User: Which surface of this RNA 2',3'-cyclic phosphodiesterase from a Planctomycetaceae bacterium does the 64-residue minibinder cover?

Target: MAAPVRLFIAAAVPPGTALRRLMRELGELDPGLRLVDGDLHLTLKFLGDTPWERTVEVTDMLRAICERAPSCELNLQGIGAFPRLERPQVVWAGIAPTEPVVALAREIESTCAELGFPREDRPYRPHVTLARVKGRPSRELPGWIASHASTTFHGFELNEVTLYQSELRRSGPVYTPLASVPLAMGN

Starting binder: MDADEILKQMAEEFDDEDDFKQFLRDFPNYEDLYEVLEDYGAAFGLSEKEVEELFELVLEFIAR

The predicted pose of the binder on its target:
Amino acid sequence: MAAPVRLFIAAAVPPGTALRRLMRELGELDPGLRLVDGDLHLTLKFLGDTPWERTVEVTDMLRAICERAPSCELNLQGIGAFPRLERPQVVWAGIAPTEPVVALAREIESTCAELGFPREDRPYRPHVTLARVKGRPSRELPGWIASHASTTFHGFELNEVTLYQSELRRSGPVYTPLASVPLAMGN
Amino acid sequence: MDADEILKQMAEEFDDEDDFKQFLRDFPNYEDLYEVLEDYGAAFGLSEKEVEELFELVLEFIAR
């Protein structure tokens, strides 16, 4: 049997000049962080280890959902951390407005559950990962994050959803797009 | 180091088991949790399979 593949569903997020500058500042503040290198993304559903043959049914599901789901304009807005500000592991940028993204993620979640994929048991919170903490974070990191909680960055259009494969390499995870599906035109 | 030992080592940084469990539950979704475990596992030289085993143990741990 072929080994399973790790899958997730996401939208690509183009980096803007202000966000790139902020990420450089973040890297200088805390050299122990692993900054996201390359393309940013907004995750809609984590599928996890999945038999390769199931990629076709997931792609077909996405086509059916996305042909009815309107494109929308979003902004990256605010910097935060998970799981706790005082003990952060992930530094992220927020999304506004959240409602159209939450609606899309909820429909994907429900349809994936009908296909037998496990449900998330937490409310969906749209975000774009900027960095992950390796080891002990800088003592200055929580204050820096809080100082950017209301910062607004660039806008982008959510108009395409992609099924990604994630592979772990020595240099970190590598993401390969397997299928990209356009959303319907917005109003 | 195997997945059980790594989980125990992670727990040593917390006051008690409930605090550690809540910390893991405070991740907003399984992707973020998985990616943090992936980074932690890389520090110990875990293979992709061993990271999957660690993730499964963590899910079982936070469910009980």
């Amino acid at each position: 049997m072929a080994a399973p593949v790790r899958l997730f569903i996401a939208a690509a997020v183009p980096p803007g000049t202000a966000l790139r500058r902020l990420m450089r500042e973040l890297g200088e503040l805390d050299p122990g962080l692993r900054l996201v290198d390359g393309d940013l993304h907004l995750t809609l559903k984590f599928l996890g280890d999945t038999p390769w043959e199931r990629t076709v049914e997931v792609t077909d599901m996405l086509r059916a959902i996305c042909e009815r789901a309107p494109s929308c304009e979003l902004n990256l807005q605010g910097i935060g951390a998970f799981p706790r500000l005082e003990r952060p592991q992930v530094v992220w940028a927020g999304i506004a407005p959240t409602e159209p993204v939450v609606a899309l993620a909820r429909e994907i979640e429900s349809t994936c559950a009908e296909l037998g994929f496990p449900r998330e048991d937490r409310p969906y919170r749209p975000h774009v990962t900027l960095a992950r903490v390796k080891g002990r974070p800088s003592r200055e990191l929580p204050g820096w994050i809080a100082s950017h909680a209301s910062t607004t960055f660039h806008g982008f259009e959510l108009n395409e959803v992609t099924l990604y494969q994630s592979e772990l390499r020595r240099s970190g995870p590598v993401y390969t797009p397997l299928a990209s599906v356009p959303l319907a035109m917005g109003n | 180091m195997d997945a059980d030992e790594i989980l125990k080592q992670m727990a040593e940084e917390f006051d008690d088991e409930d605090d550690f469990k809540q910390f893991l539950r405070d991740f907003p979704n399984y992707e973020d949790l998985y990616e943090v475990l992936e980074d932690y596992g890389a520090a110990f030289g875990l293979s992709e399979k061993e990271v999957e085993e660690l993730f499964e143990l963590v899910l079982e741990f936070i469910a009980r």

Reply: It covers strands bearing the target's Phe46, Phe82 and His127, along with nearby loops, a surface rich in arginines such as Arg6, Arg84, Arg122 and Arg132. Every structure and binding outcome here is a prediction from a modeled interface, with nothing measured.

User: The first trial gives the binder serine in place of Asp19 and leucine in place of Tyr30. What happens?

Reply: The pair is predicted to be tolerated, with no real gain, so the starting design remains the current lead. Ser19, in helix 2, gives up a salt bridge to the target's Arg84. Leu30, in helix 3, keeps the tyrosine's contacts with the target's Phe46 and Glu120, suggesting that a ring is optional there.

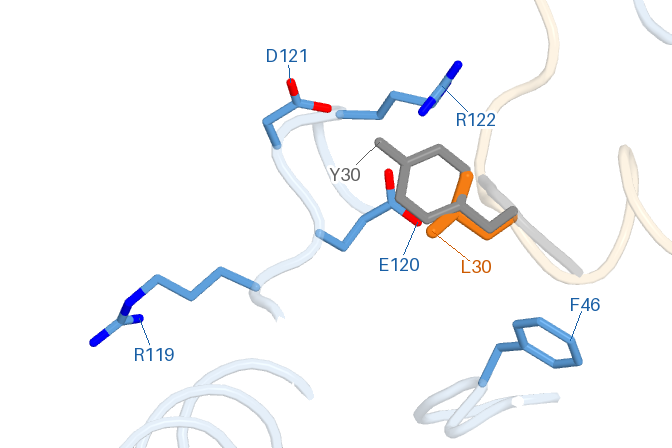
Leucine in place of Tyr30 near the target's Phe46 and Glu120, with the old side chain gray, the new orange and target residues blue. These views use one predicted model apiece and draw its polar contacts as dashes; the description keeps to bonds found in a majority of the models.

User: What about serine in place of Asp32 and glutamine in place of Glu38?

Reply: Predicted binding hardly changes, and neither is kept. In helix 3, Ser32 trades a hydrogen bond to the target's His127 for contact with Phe82. Neutral Gln38 loses the salt bridge to the target's Arg6 but still rests against Leu168.

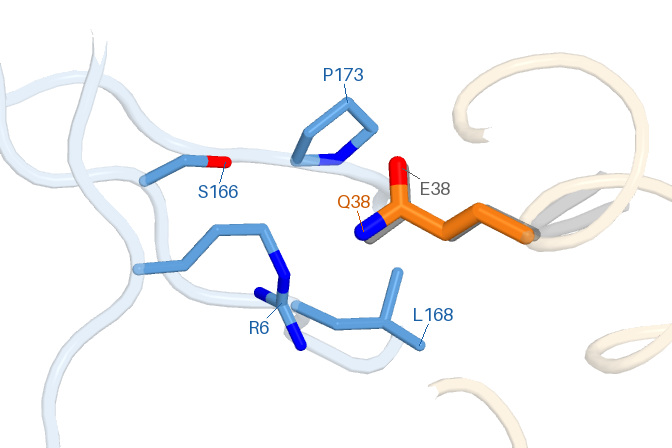
Glutamine in place of Glu38, with the target's Arg6 and Leu168.

User: And asparagine in place of Tyr30, with histidine in place of Glu31?

Reply: This is expected to be a much stronger binder, and it becomes the current lead. Asn30 keeps the backbone hydrogen bond to the target's Glu120 and adds a hydrogen bond to Arg122. His31 drops the glutamate's bond to the target's His41, retains one to Thr43, and reaches Phe8 as well as Phe46. A polar ring may suit this partly aromatic site better than a carboxylate, though the two mutations share the credit.

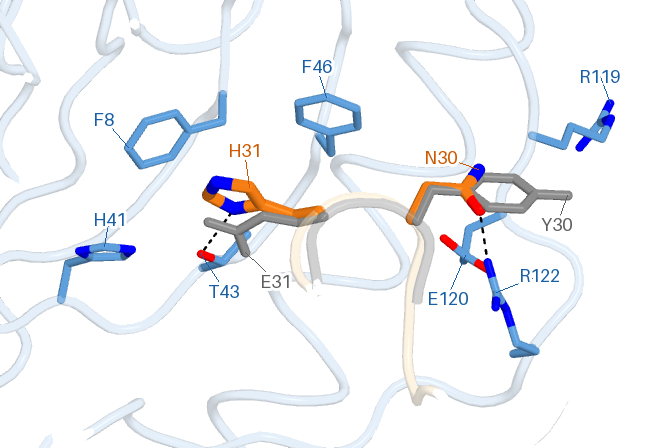
Asparagine in place of Tyr30 and histidine in place of Glu31, near the target's Phe8, Thr43, Phe46 and Arg122.

User: How does tyrosine in place of Asn30 fare alongside aspartate in place of Glu48?

Reply: The combination is predicted to be damaging and is dropped. Tyr30 gains the target's Asp121 but loses the hydrogen bond to Arg122. In helix 4, the shorter Asp48 still pairs with the target's Arg6 but no longer bonds to the backbone of Leu168. Either loss could be responsible.

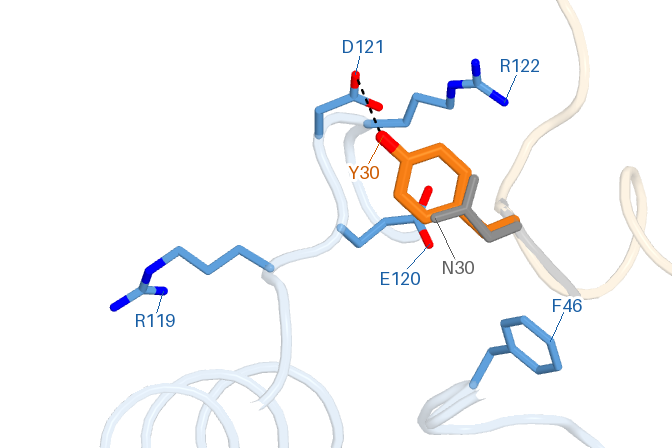
Tyrosine in place of Asn30, among the target's Phe46, Glu120, Asp121 and Arg122.

User: Suppose the binder has tyrosine in place of Arg25 and serine in place of Asn29?

Reply: They are predicted to be tolerated, leaving the current lead as it is. Tyr25, in helix 2, lies against the target's Arg122 and Pro123, while Ser29, in the following loop, only grazes Glu120. Gain and loss may cancel.

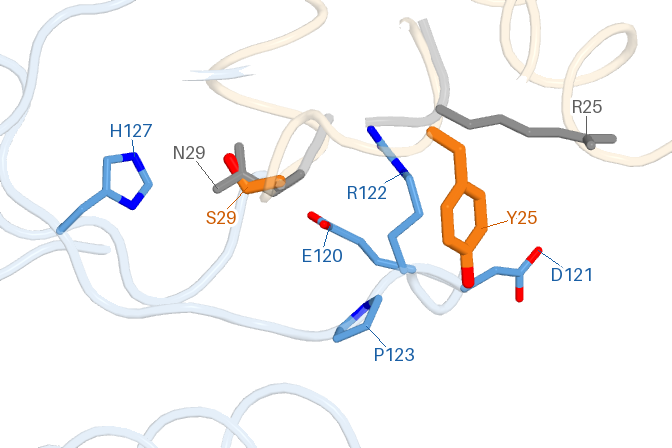
Tyrosine in place of Arg25 and serine in place of Asn29, beside the target's Glu120, Arg122 and Pro123.

User: What comes of leucine in place of Phe27 and glutamate in place of Pro28?

Reply: A far weaker binder is expected, and both are discarded. These loop residues normally nestle against the target's Phe82, with Phe27 also meeting Pro83 and Gln89, and Pro28 meeting His127. The mutant has no reliable modeled placement, so its contacts offer no explanation. A charge beside Phe82 could plausibly be costly.

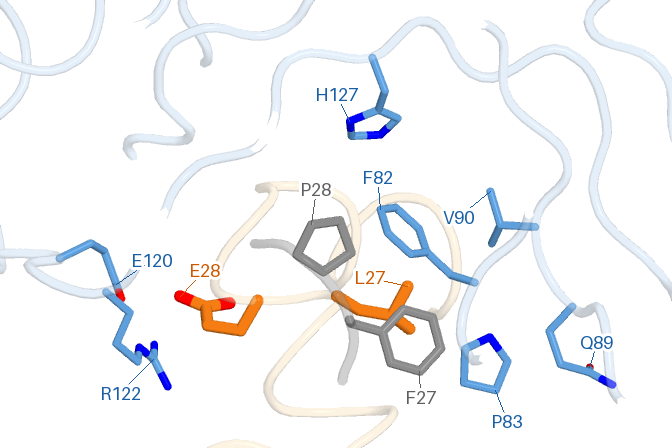
Leucine in place of Phe27 and glutamate in place of Pro28, with the target's Phe82, Pro83 and His127.

User: How about glycine in place of Pro28 and arginine in place of Ala63?

Reply: Together they are predicted to be advantageous, making a new current lead. Gly28 only brushes the target, but the binder's Leu24 and Arg25 gain backbone hydrogen bonds to the target's Arg122, and Phe27 reaches the target's Val90. Glycine may let the loop settle closer. At the end of helix 4, where alanine had no lasting contact, Arg63 forms a salt bridge with the target's Asp121. Either mutation could account for the gain.

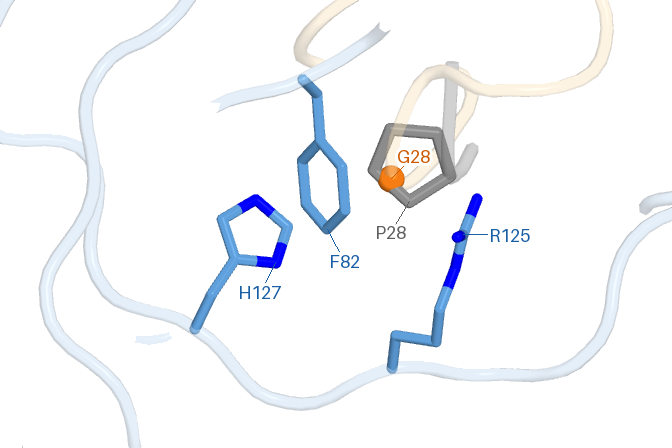
Glycine in place of Pro28, near the target's Phe82, Arg125 and His127.

User: What do glutamine in place of Asp32 and glutamate in place of Arg63 do?

Reply: They are predicted to be severely damaging and are not kept. Gln32 holds the hydrogen bond to the target's His127 but loses the one to Thr129. Glu63 replaces a salt bridge with a negative charge beside the target's Asp121. Repulsion is a likely contributor, though it isn't isolated.

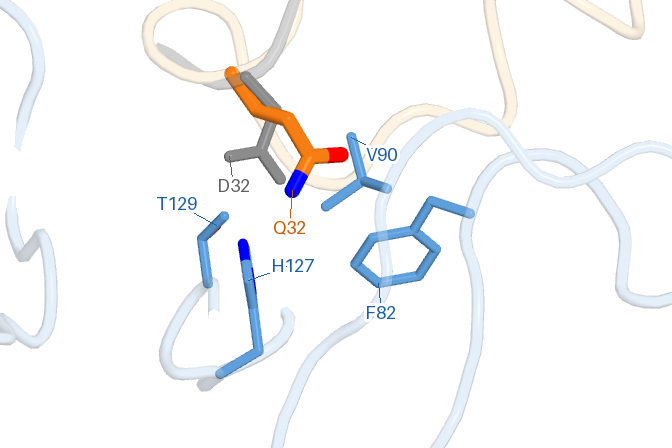
Glutamine in place of Asp32, with the target's Val90, His127 and Thr129.

User: And isoleucine in place of Phe27 with glutamine in place of Glu38?

Reply: Expected binding stays about level, so the current lead stands. Ile27 keeps the target's Pro83 but loses Gln89 and Val90, and Gln38 again gives up Arg6. New backbone hydrogen bonds from the binder's Gly28 and Asn29 to the target's Arg122 may compensate.

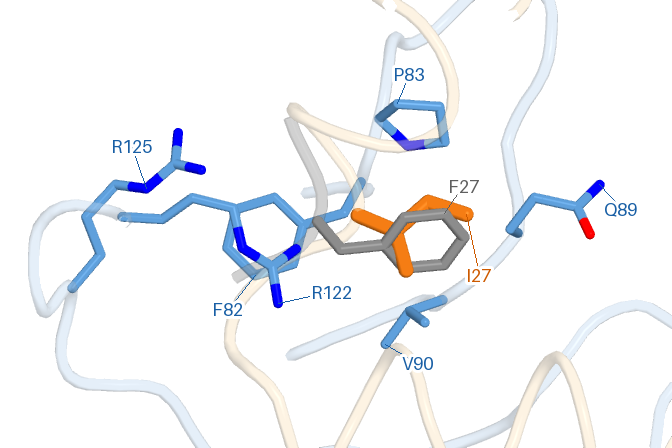
Isoleucine in place of Phe27, near the target's Pro83, Gln89 and Val90.

User: What if isoleucine in place of Phe27 comes with phenylalanine in place of Tyr34?

Reply: This pair is predicted to be tolerated, without displacing the current lead. Ile27 behaves as before. Lacking a hydroxyl, Phe34 in helix 3 cannot hydrogen-bond to the target's Arg6, yet its ring stays against Arg6 and Phe46. The binder's Glu52 gains a salt bridge to that arginine.

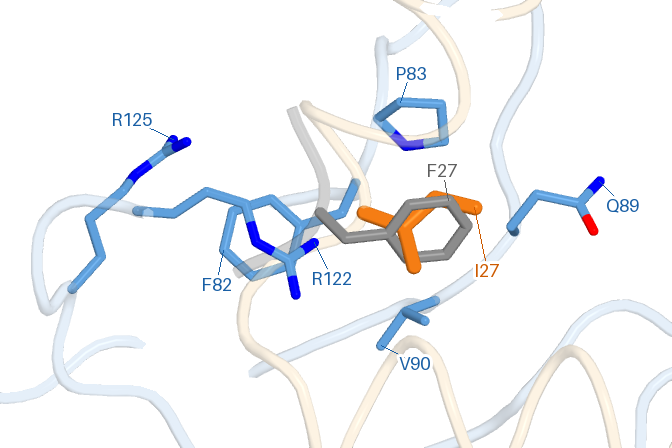
Isoleucine in place of Phe27, with the target's Phe82, Pro83 and Arg122.

User: What follows from tyrosine in place of Asp26 and serine in place of Asp32?

Reply: The result is expected to be a weaker binder and is set aside. Tyr26, in helix 2, stays on the target's Pro83 but loses a backbone hydrogen bond to Arg125. Ser32 loses the bonds to the target's His127 and Thr129. Serine was tolerated in the starting design, so either Tyr26 is costly or Asp32 matters more now that it reaches Thr129.

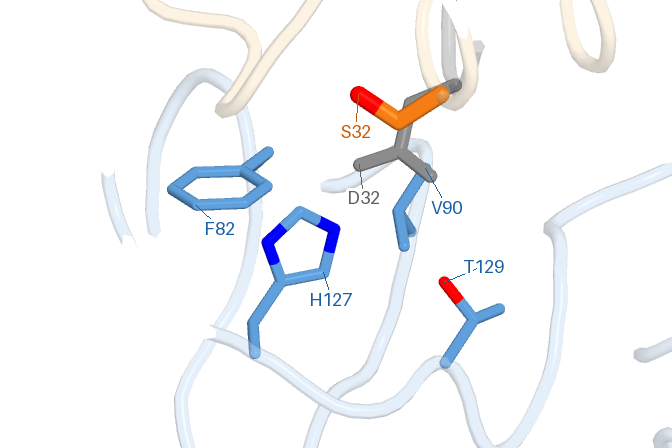
Serine in place of Asp32, near the target's Val90, His127 and Thr129.

User: How does the binder take tyrosine in place of Phe14 and phenylalanine in place of Asn30?

Reply: The prediction is essentially unchanged, and neither is adopted. Tyr14, in the first loop, leans on the target's Arg87 just as phenylalanine does. Phe30 swaps the hydrogen bond to the target's Arg122 for broader contact with Asp121 and Arg122, while the binder's Arg63 loses its salt bridge. Neither that bond nor that bridge appears indispensable.

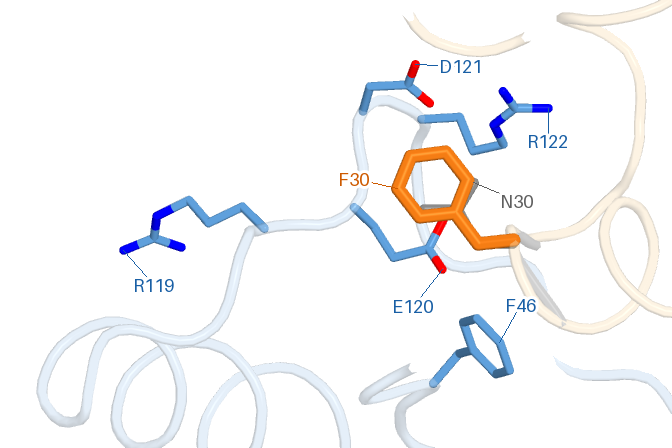
Phenylalanine in place of Asn30, among the target's Phe46, Asp121 and Arg122.

User: What about tyrosine in place of Arg25 and leucine in place of Phe27?

Reply: These are predicted to be tolerated, and the current lead holds. Tyr25 rests on the target's Arg122 instead of bonding through the backbone. Leu27 keeps the target's Pro83 and Gln89 but loses Val90 and its backbone hydrogen bonds. This points toward Glu28 as the earlier problem, although the surrounding sequence differs.

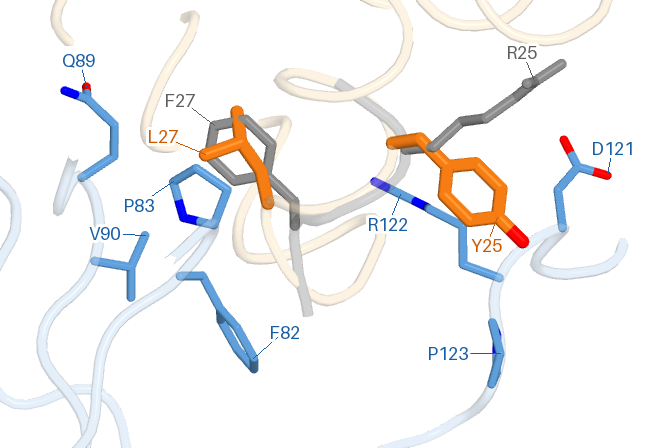
Tyrosine in place of Arg25 and leucine in place of Phe27, with the target's Pro83, Gln89 and Arg122.

User: And leucine in place of Phe23 with serine in place of Phe55?

Reply: This is expected to be a much weaker binder, so it is rejected. In helix 2, Leu23 keeps the target's Pro83 and Arg84 but no longer spans to Arg87 and Gln89, and the binder's Glu13 also lets go of Arg87. In helix 4, Ser55 loses the target's Phe46. One or both rings probably matter, perhaps for the binder's own fold too.

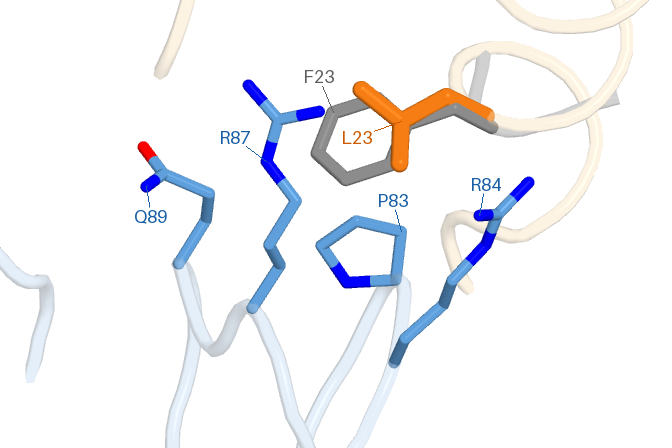
Leucine in place of Phe23, beside the target's Pro83, Arg84, Arg87 and Gln89.

User: What happens with phenylalanine in place of Tyr34 and glutamine in place of Glu38?

Reply: The pairing is predicted to be advantageous and becomes the current lead. Both give up polar bonds to the target's Arg6, while Phe34 stays against Arg6 and Phe46, and Gln38 against Leu168. The binder's Glu52 picks up a salt bridge to Arg6, and its Glu35 reaches the target's Pro173. Each mutation was merely tolerated alongside Ile27, so the gain may require both, or depend on keeping Phe27. The contacts don't settle it.

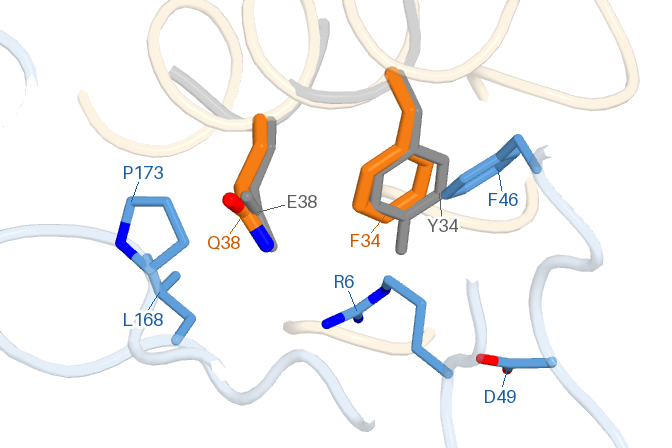
Phenylalanine in place of Tyr34 and glutamine in place of Glu38, with the target's Arg6, Phe46 and Leu168.

User: And tyrosine in place of Arg25 with serine in place of Glu52?

Reply: Little difference in binding is predicted, and neither is carried forward. Tyr25 adds side-chain contact to the backbone bond with the target's Arg122. Ser52, in helix 4, loses the salt bridge to the target's Arg6 but replaces a like-charge encounter with Asp49 by a hydrogen bond, possibly an even trade.

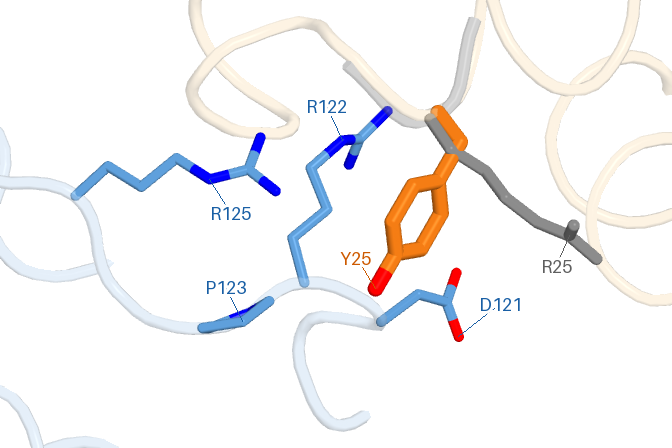
Tyrosine in place of Arg25, near the target's Arg122 and Pro123.

User: Which design comes out best, and what does this target want?

Reply: The best carries Gly28, Asn30, His31, Phe34, Gln38 and Arg63, and is expected to be a far stronger binder than the start.

Final binder: MDADEILKQMAEEFDDEDDFKQFLRDFGNNHDLFEVLQDYGAAFGLSEKEVEELFELVLEFIRR

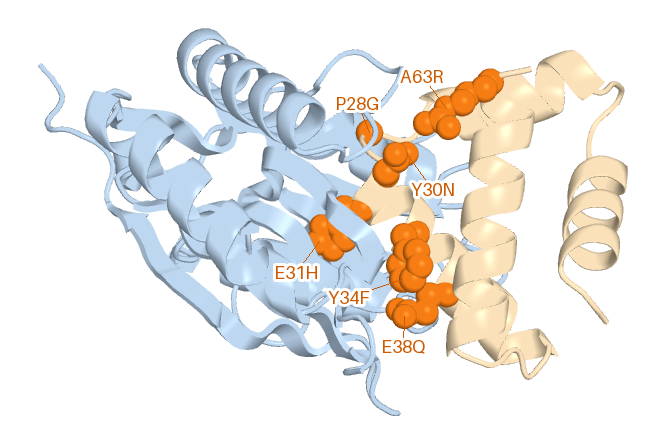
The whole final complex, with the target pale blue, the binder pale orange and side chains that differ from the start as orange spheres.

The predictions favor histidine at binder position 31, against the target's Phe8, Thr43 and Phe46, with Asn30 or a ring such as phenylalanine beside it. They favor aromatic residues at 23, by the target's Pro83 and Arg87, and at 34 and 55, on Phe46, with neutral glutamine at 38. The binder's loop does well with a hydrophobic residue at 27 and glycine at 28, leaving nearby backbone free to bond with the target's Arg122.

The favored design keeps acids at 32, facing the target's His127 and Thr129, at 35 and 39, facing Arg132, and at 48, facing Arg6. Its Arg63 complements the target's Asp121. The predictions argue against glutamate at 28 or 63, replacing Asp32 in this design, and removing the rings at 23 and 55 together, though each warning comes from paired mutations.